# Substitutions in an antibody Fv against coiled-coil-helix-coiled-coil-helix domain-containing protein 7

A largely helical site that mixes aromatic rings with charged and amide side chains poses a chemical problem: a binder must cover the nonpolar surface while compensating the polar groups that lose their water. Here the site belongs to coiled-coil-helix-coiled-coil-helix domain-containing protein 7 from Endopterygota, and the binder is an antibody Fv. All structures and binding effects are computational predictions, not experimental measurements.

Target sequence: MPKNYEAEKNNPCLKEQELSYKCLSKNNFDHGKCELYYANYNNCKEFWNKVRADRRANGIFPYLPDVADRESIKAEYMKTKPT

Starting Fv: VH: QVQLVQSGAEVKKPGASVKVSCKASGYTFTDYFINWVRQATGQGLEWMGWMNPENGNTGYAQKFQGRVTMTRNTSISTAYMELSSLRSEDTAVYYCARLVIGFYSYDDIQFVVWGQGTTVTVSS VL: QSVLTQPPSVSAAPGQKVTISCSGSSSNIGILDVYWYQQLPGTAPKLLIYSDDLRLSGIPDRFSGSKSGTSATLGITGLQTGDEADYYCGTLEKSPFDLVVFGGGTKLTVL

Numbering is sequential along each chain, not by an antibody scheme, and binder residues are marked VH or VL. Each step is compared with the parent sequence, the best design up to that point.

## VL D33F

Following VL D33F, the complex shows impaired predicted binding. In the parent sequence, this CDR-L1 aspartate hydrogen-bonds to target Y21 and Y41 and forms a salt bridge with target K45. Phenylalanine can make none of these bonds, a likely reason for the loss, although the variant cannot be placed reliably on the target.

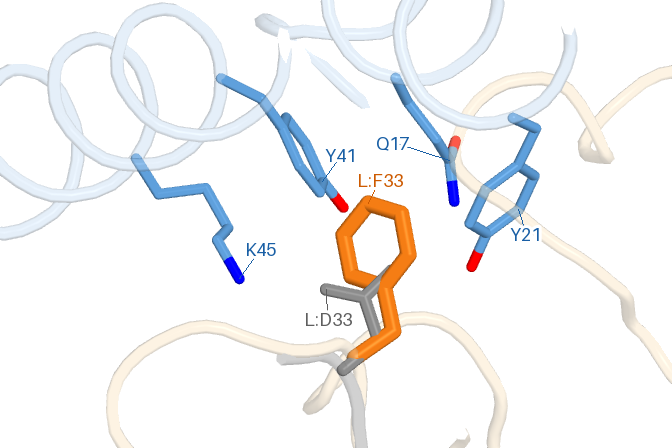
VL D33F is overlaid on the parent pose near target Q17, Y21, Y41 and K45, with the old side chain gray, the new one orange and target residues blue. Only one of the repeated predictions is pictured each time, with dashes for its possible hydrogen bonds; some don't hold up in repeat predictions, and the text doesn't count them.

## VH W50E + VL L92F

For the VH W50E + VL L92F variant, the computed strength of binding shrinks. VH W50 in CDR-H2 rests against target N28, while VL L92 in CDR-L3 only grazes target L24 and F29. The variant's binding geometry is uncertain, and either the exchange of a large ring for a charge or the added bulk in VL could be responsible.

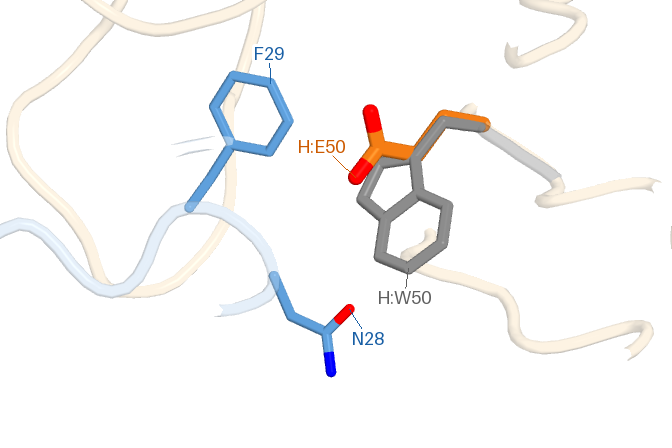
VH W50E is overlaid on the parent pose beside target N28 and F29.

## VL L54G

VL L54G reads as a loss for predicted binding. The CDR-L2 leucine lies against target N11, and no dependable arrangement emerges for the variant. Glycine removes the side chain and frees the backbone, so both lost packing and a looser loop are plausible causes.

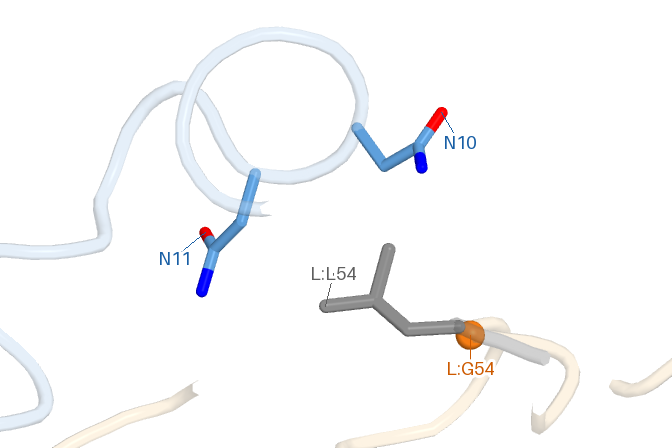
VL L54G is shown with target N10 and N11.

## VH I101L + VH F103Y

VH I101L + VH F103Y yields a binder expected to hold the target about as firmly as the parent sequence. In CDR-H3, leucine keeps the isoleucine's packing against target F29. The VH 103 ring remains at the edge of target Y21 and K22, and as tyrosine also brushes target S25. This conservative pair is not carried forward.

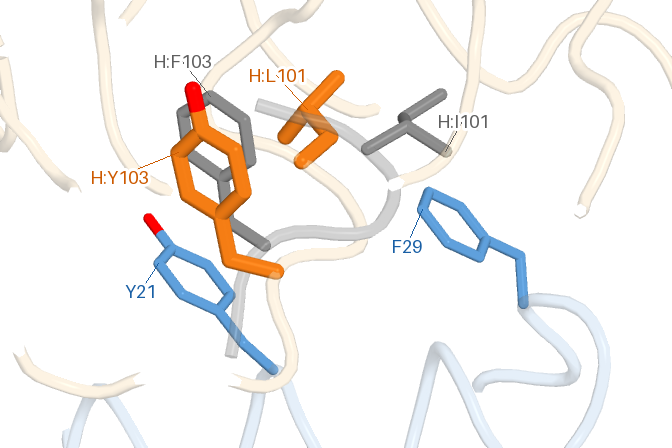
VH I101L + VH F103Y is shown with target Y21 and F29.

## VL L32T

With VL L32T, modelled affinity for the target worsens. This CDR-L1 leucine makes only marginal contact with target H31, and the variant's placement is unresolved, so the contacts do not explain the loss.

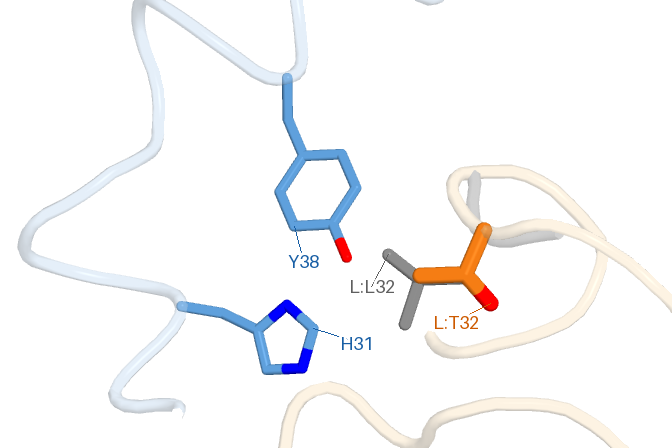
VL L32T is shown with target H31 and Y38.

## VH D107S

For VH D107S, the prediction is essentially unchanged binding. The CDR-H3 aspartate lies against target K3, whereas serine contacts and hydrogen-bonds to target N4. Elsewhere, VH Y106 gains packing with target Q17 and Y21, and VH W50 loses target N28. These changes may offset one another, and the parent sequence stays.

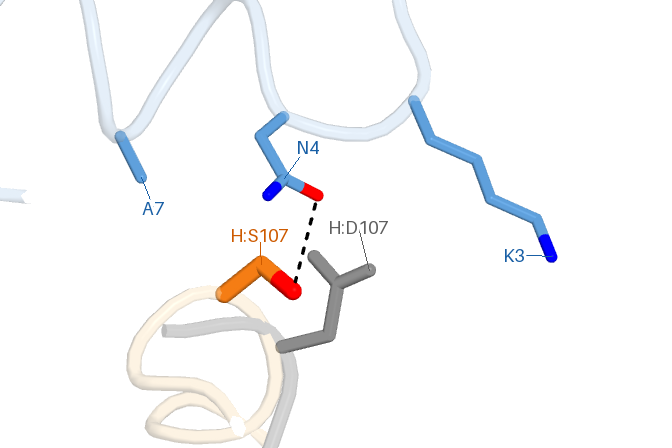
VH D107S is shown with target K3, N4 and A7.

## VH I101V + VL S51N

Following VH I101V + VL S51N, the modelled complex shows impaired binding. In the parent sequence, VH I101 contacts target F29 and VL S51 in CDR-L2 hydrogen-bonds to target Q17. Valine offers less nonpolar surface and asparagine may not fit where serine does, but the variant has no trustworthy geometry and the two effects are not separated.

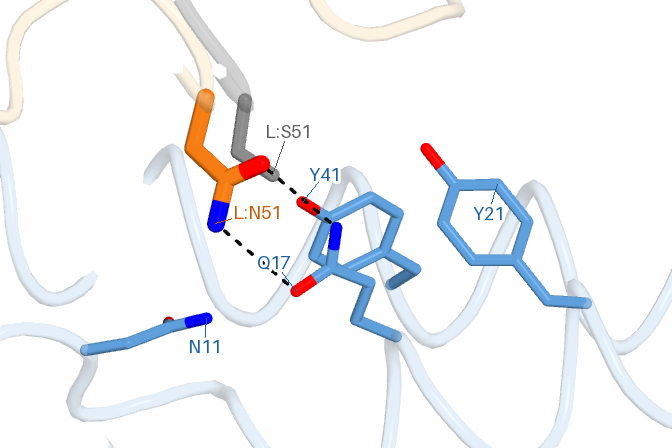
VL S51N is shown with target N11, Q17, Y21 and Y41.

## VH F103Y + VL D33L

For VH F103Y + VL D33L, predicted binding strength falls, and the bound arrangement is uncertain. VH F103 only skims target Y21 and K22, and tyrosine there is tolerated alongside VH I101L. The likelier cause is therefore VL D33L, which, like VL D33F, removes the carboxylate that engages target Y21, Y41 and K45.

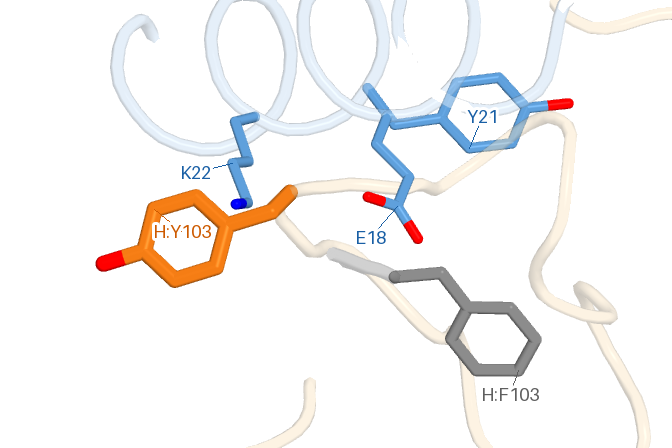
VH F103Y is overlaid on the parent pose near target E18, Y21 and K22.

## VH Y106I + VL K94Q

VH Y106I + VL K94Q appears neutral for predicted binding. In CDR-H3, the tyrosine's contact with target A7 gives way to isoleucine packing against target L14, Q17, E18 and Y21, with a backbone hydrogen bond to target E18. In CDR-L3, glutamine keeps the lysine's contact with target H31 but loses its salt bridge to target E35. Gain and loss may cancel, and neither substitution is kept.

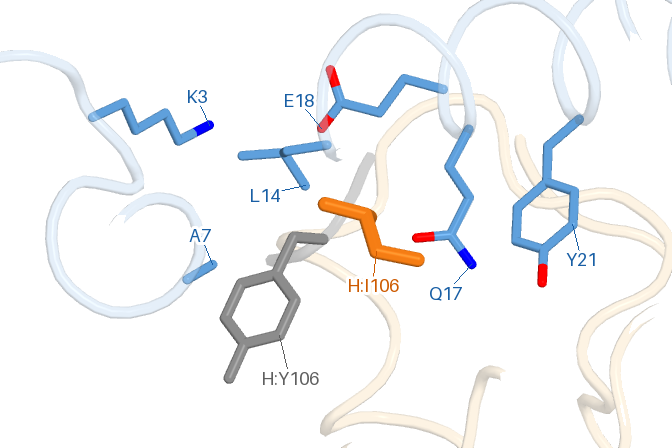
VH Y106I is shown with target A7, L14, Q17, E18 and Y21.

## VH V100P

VH V100P yields a binder predicted to grip the target more firmly than the parent sequence. The valine has no persistent target contact, and proline only grazes target Y21, so direct contacts explain little. Proline restricts the backbone and may hold CDR-H3 in a shape suited to binding. This variant becomes the parent sequence.

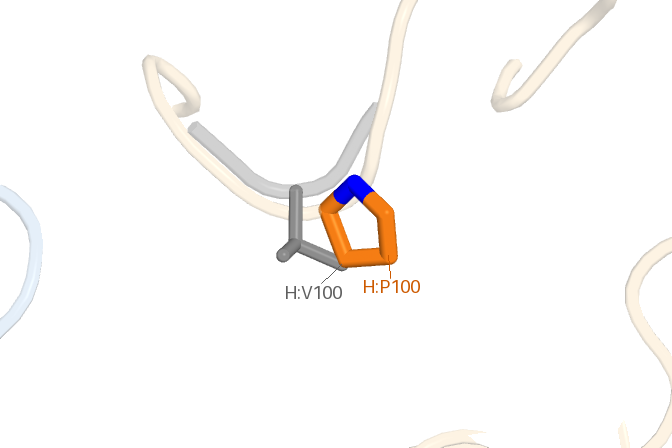
VH V100P is shown with no target residue close enough to draw.

## VH N57H + VL L32W + VL L99F

With VH N57H + VL L32W + VL L99F, computed affinity is maintained. In CDR-H2, histidine turns a marginal contact with target N28 into a hydrogen bond, and VH N52 also bonds to that residue. Tryptophan extends VL 32 packing from target Y38 to include target L24 and H31, while phenylalanine at VL 99 in CDR-L3 loosens contact with target F29. The added contacts bring no net benefit, and the set is not retained.

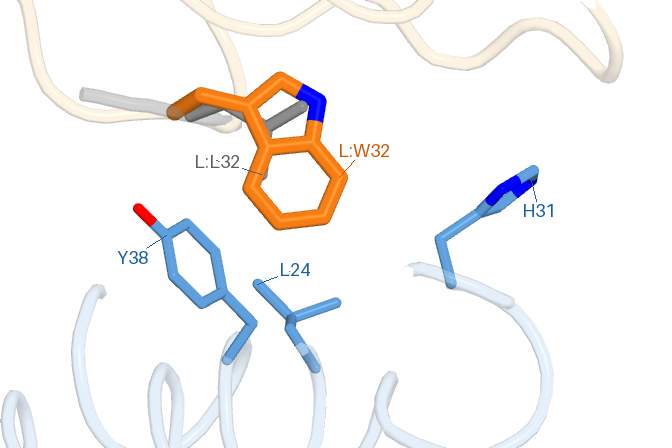
VL L32W is shown with target L24, H31 and Y38.

## VH F33W + VH I101L + VH Y106N

For VH F33W + VH I101L + VH Y106N, the prediction is weaker binding than the parent sequence. VH 33 in CDR-H1 and VH 101 both still meet target F29, but VH W50 no longer does. Asparagine at VH 106 contacts target L14, giving up packing with target A7 and a backbone hydrogen bond to target E18. Either disturbance could account for the decline.

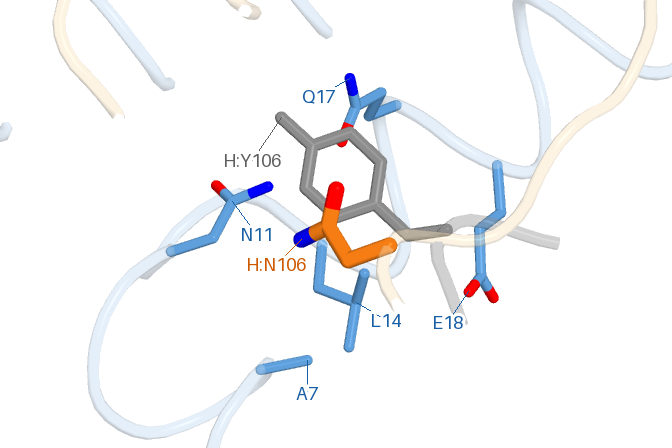
VH Y106N is shown with target A7, N11, L14, Q17 and E18.

## VH G102T + VL F97N + VL L99F

Following VH G102T + VL F97N + VL L99F, the complex shows improved predicted binding. The light contacts of VH 102 move from target S25 and F29 to target Y21. VL 97 has no lasting target contact in either form, and VL 99 stays against target F29. Elsewhere, VL L32 gains packing with target Y21 and a backbone hydrogen bond to target K45, which suggests an indirect effect on how the loops sit. No single substitution can be credited, and all three are carried forward.

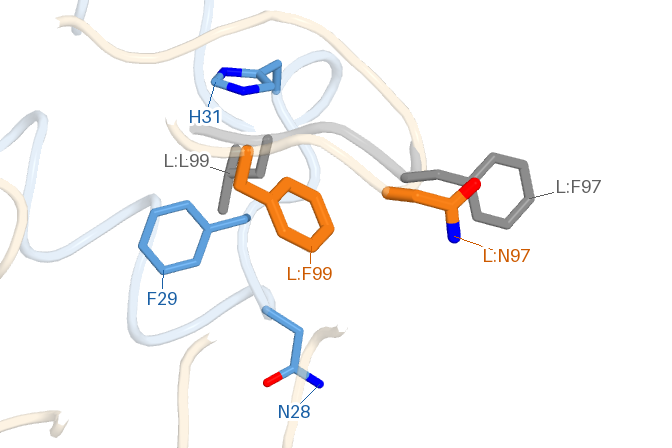
VL F97N + VL L99F is shown with target N28, F29 and H31.

## VL I31Y + VL F99L

For the VL I31Y + VL F99L variant, modelled binding strength grows by a large margin. Tyrosine in CDR-L1 keeps the isoleucine's packing with target Y38 and backbone hydrogen bond to target N42, and adds packing and a hydrogen bond with target H31. A ring tipped with a hydroxyl plausibly suits this aromatic yet polar patch.

VL 99 returns to leucine and still meets target F29. VH W50 gains contact with target N28, VH I101 with target F29, and VL S95 forms a backbone hydrogen bond to target H31. VL L32 loses target Y38, and VL K94 loses its salt bridge to target E35. The two substitutions are not tested apart, and both enter the parent sequence.

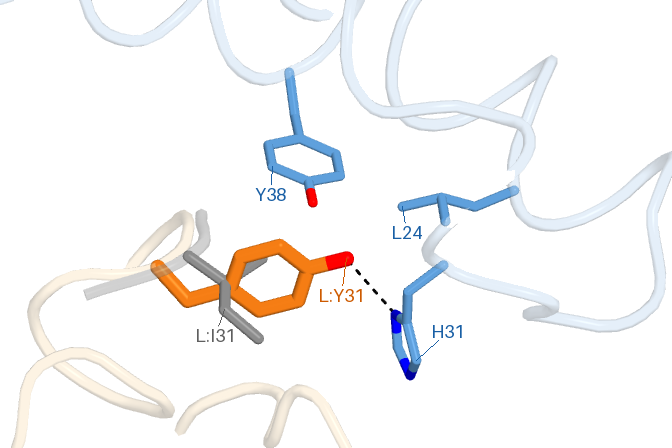
VL I31Y is shown with target L24, H31 and Y38.

## VL D33L

VL D33L amounts to a large loss for predicted binding. Here the aspartate hydrogen-bonds to target Q17, Y21 and Y41 and pairs with target K45, whereas leucine merely rests against target Q17 and Y21. Neighbouring hydrogen bonds disappear too: VL Y31 to target N42, VL L32 to target K45 and VL Y35 to target Y21. This isolated substitution suggests that the carboxylate anchors the wider CDR-L1 network, consistent with both earlier replacements.

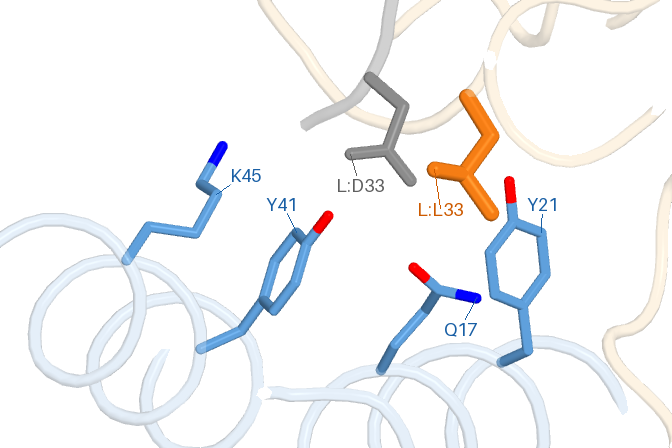
VL D33L is shown with target Q17, Y21, Y41 and K45.

## VL L92F + VL K94R

VL L92F + VL K94R yields a binder expected to hold the target less firmly than the parent sequence. Phenylalanine firms up a marginal contact with target Y21. Arginine keeps target H31 and adds a salt bridge to target E35 and a hydrogen bond to target Y38. However, VL L32 loses its backbone bond to target K45, and VH F103 shifts to target Y21, ceding target L14 and E18 to VH Y106. These rearrangements may outweigh the local gains.

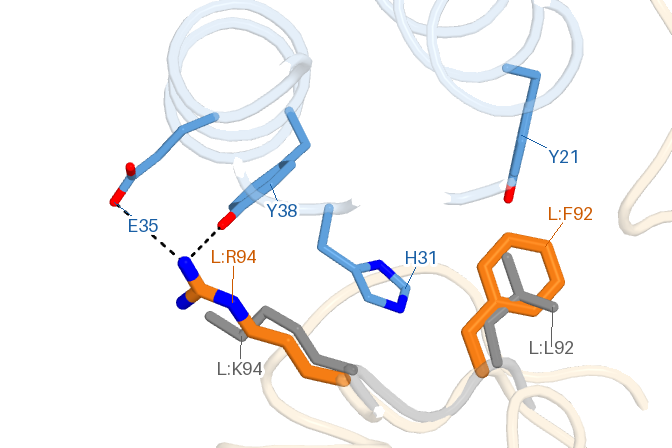
VL L92F + VL K94R is shown with target Y21, H31, E35 and Y38.

## VL Y31R + VL L32F + VL Y35L

With VL Y31R + VL L32F + VL Y35L, computed affinity worsens sharply. Arginine pairs with target E35 but gives up the tyrosine's contacts with target H31 and Y38. Phenylalanine at VL 32 moves onto those two residues, leaving target Y21, Y41 and K45, and VL 35 loses its hydrogen bond to target Y21. The Fv shifts on the target, and CDR-H3 exchanges several contacts. Disruption of CDR-L1 is the probable cause, though each substitution's share is unknown.

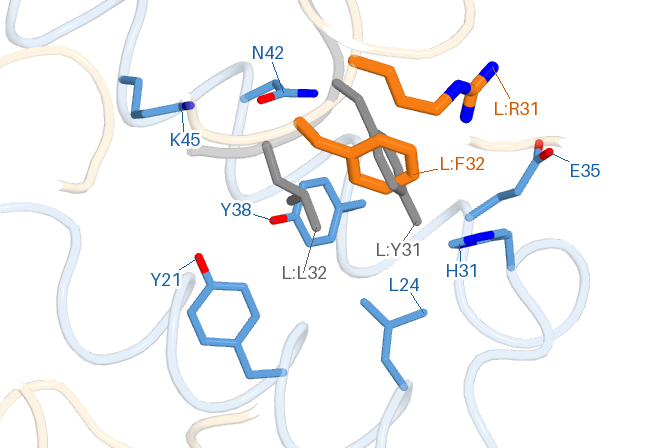
VL Y31R + VL L32F is shown with target Y21, H31, E35, Y38, N42 and K45.

## VL L99T

For VL L99T, the prediction is binding on a par with the parent sequence. Threonine preserves the contact with target F29. VL L92 gains packing with target Y21 and F29, and VL L32 with target Y38, while VH F103 loses target L14 and E18. The position seems to tolerate a smaller, more polar residue, but the substitution is not kept.

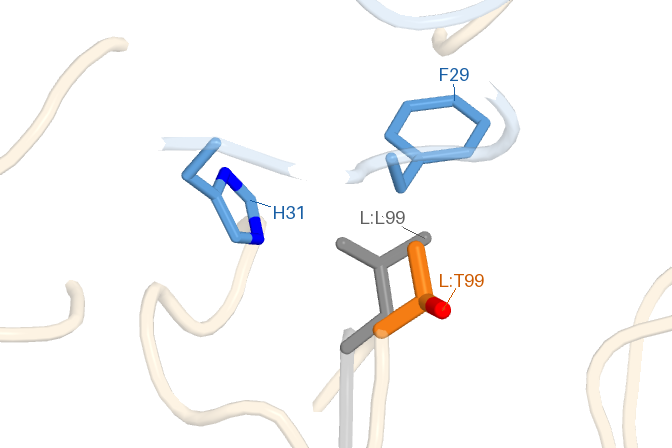
VL L99T is shown with target F29 and H31.

## VH V100P + VH G102T + VL I31Y + VL F97N

The best design of the series arises at the VL I31Y + VL F99L step and differs from the start by these four substitutions. Its predicted binding is far better than that of the starting Fv, and its interface is modelled with confidence.

Final Fv: VH: QVQLVQSGAEVKKPGASVKVSCKASGYTFTDYFINWVRQATGQGLEWMGWMNPENGNTGYAQKFQGRVTMTRNTSISTAYMELSSLRSEDTAVYYCARLPITFYSYDDIQFVVWGQGTTVTVSS VL: QSVLTQPPSVSAAPGQKVTISCSGSSSNIGYLDVYWYQQLPGTAPKLLIYSDDLRLSGIPDRFSGSKSGTSATLGITGLQTGDEADYYCGTLEKSPNDLVVFGGGTKLTVL

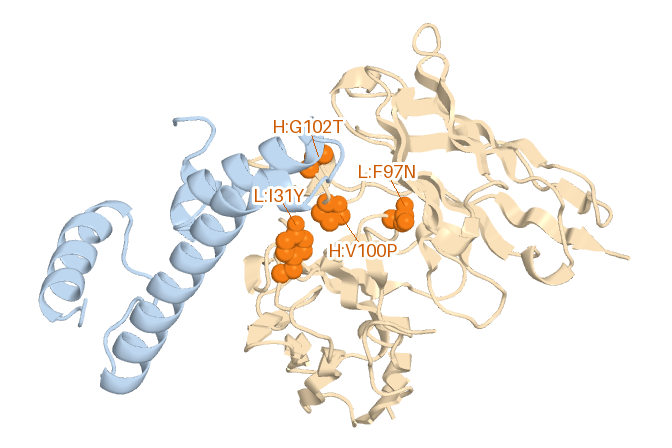
The whole final complex is shown with the target pale blue, the binder pale orange and side chains that differ from the start as orange spheres.

## What the predictions favor

The predictions favor an interface built around CDR-L1. The clearest requirement is aspartate at VL 33, facing target Q17, Y21, Y41 and K45. Around it, the best design has tyrosine at VL 31 against target H31 and Y38, leucine at VL 32 against target Y21 and Y41, and tyrosine at VL 35 bonded to target Y21. CDR-L2 adds a small hydrogen-bonding residue at VL 51, leucine at VL 54, and aspartates at VL 52 and 53 opposite target K45 and R52.

Target F29 is covered by the hydrophobic side chains of VH F33, VH W50, VH I101 and VL L99, the last of which tolerates variation. VH F103 lies along target L14, Q17 and E18. Proline is favored at VH 100, possibly for loop shape, while VH T102 and VL N97 are supported only as part of a combination.

The predictions argue against hydrophobic residues at VL 33, threonine at VL 32, glycine at VL 54 and the joint replacement of VL 31, 32 and 35. Extra packing or a new salt bridge is not favored when it comes at the cost of the CDR-L1 hydrogen bonds.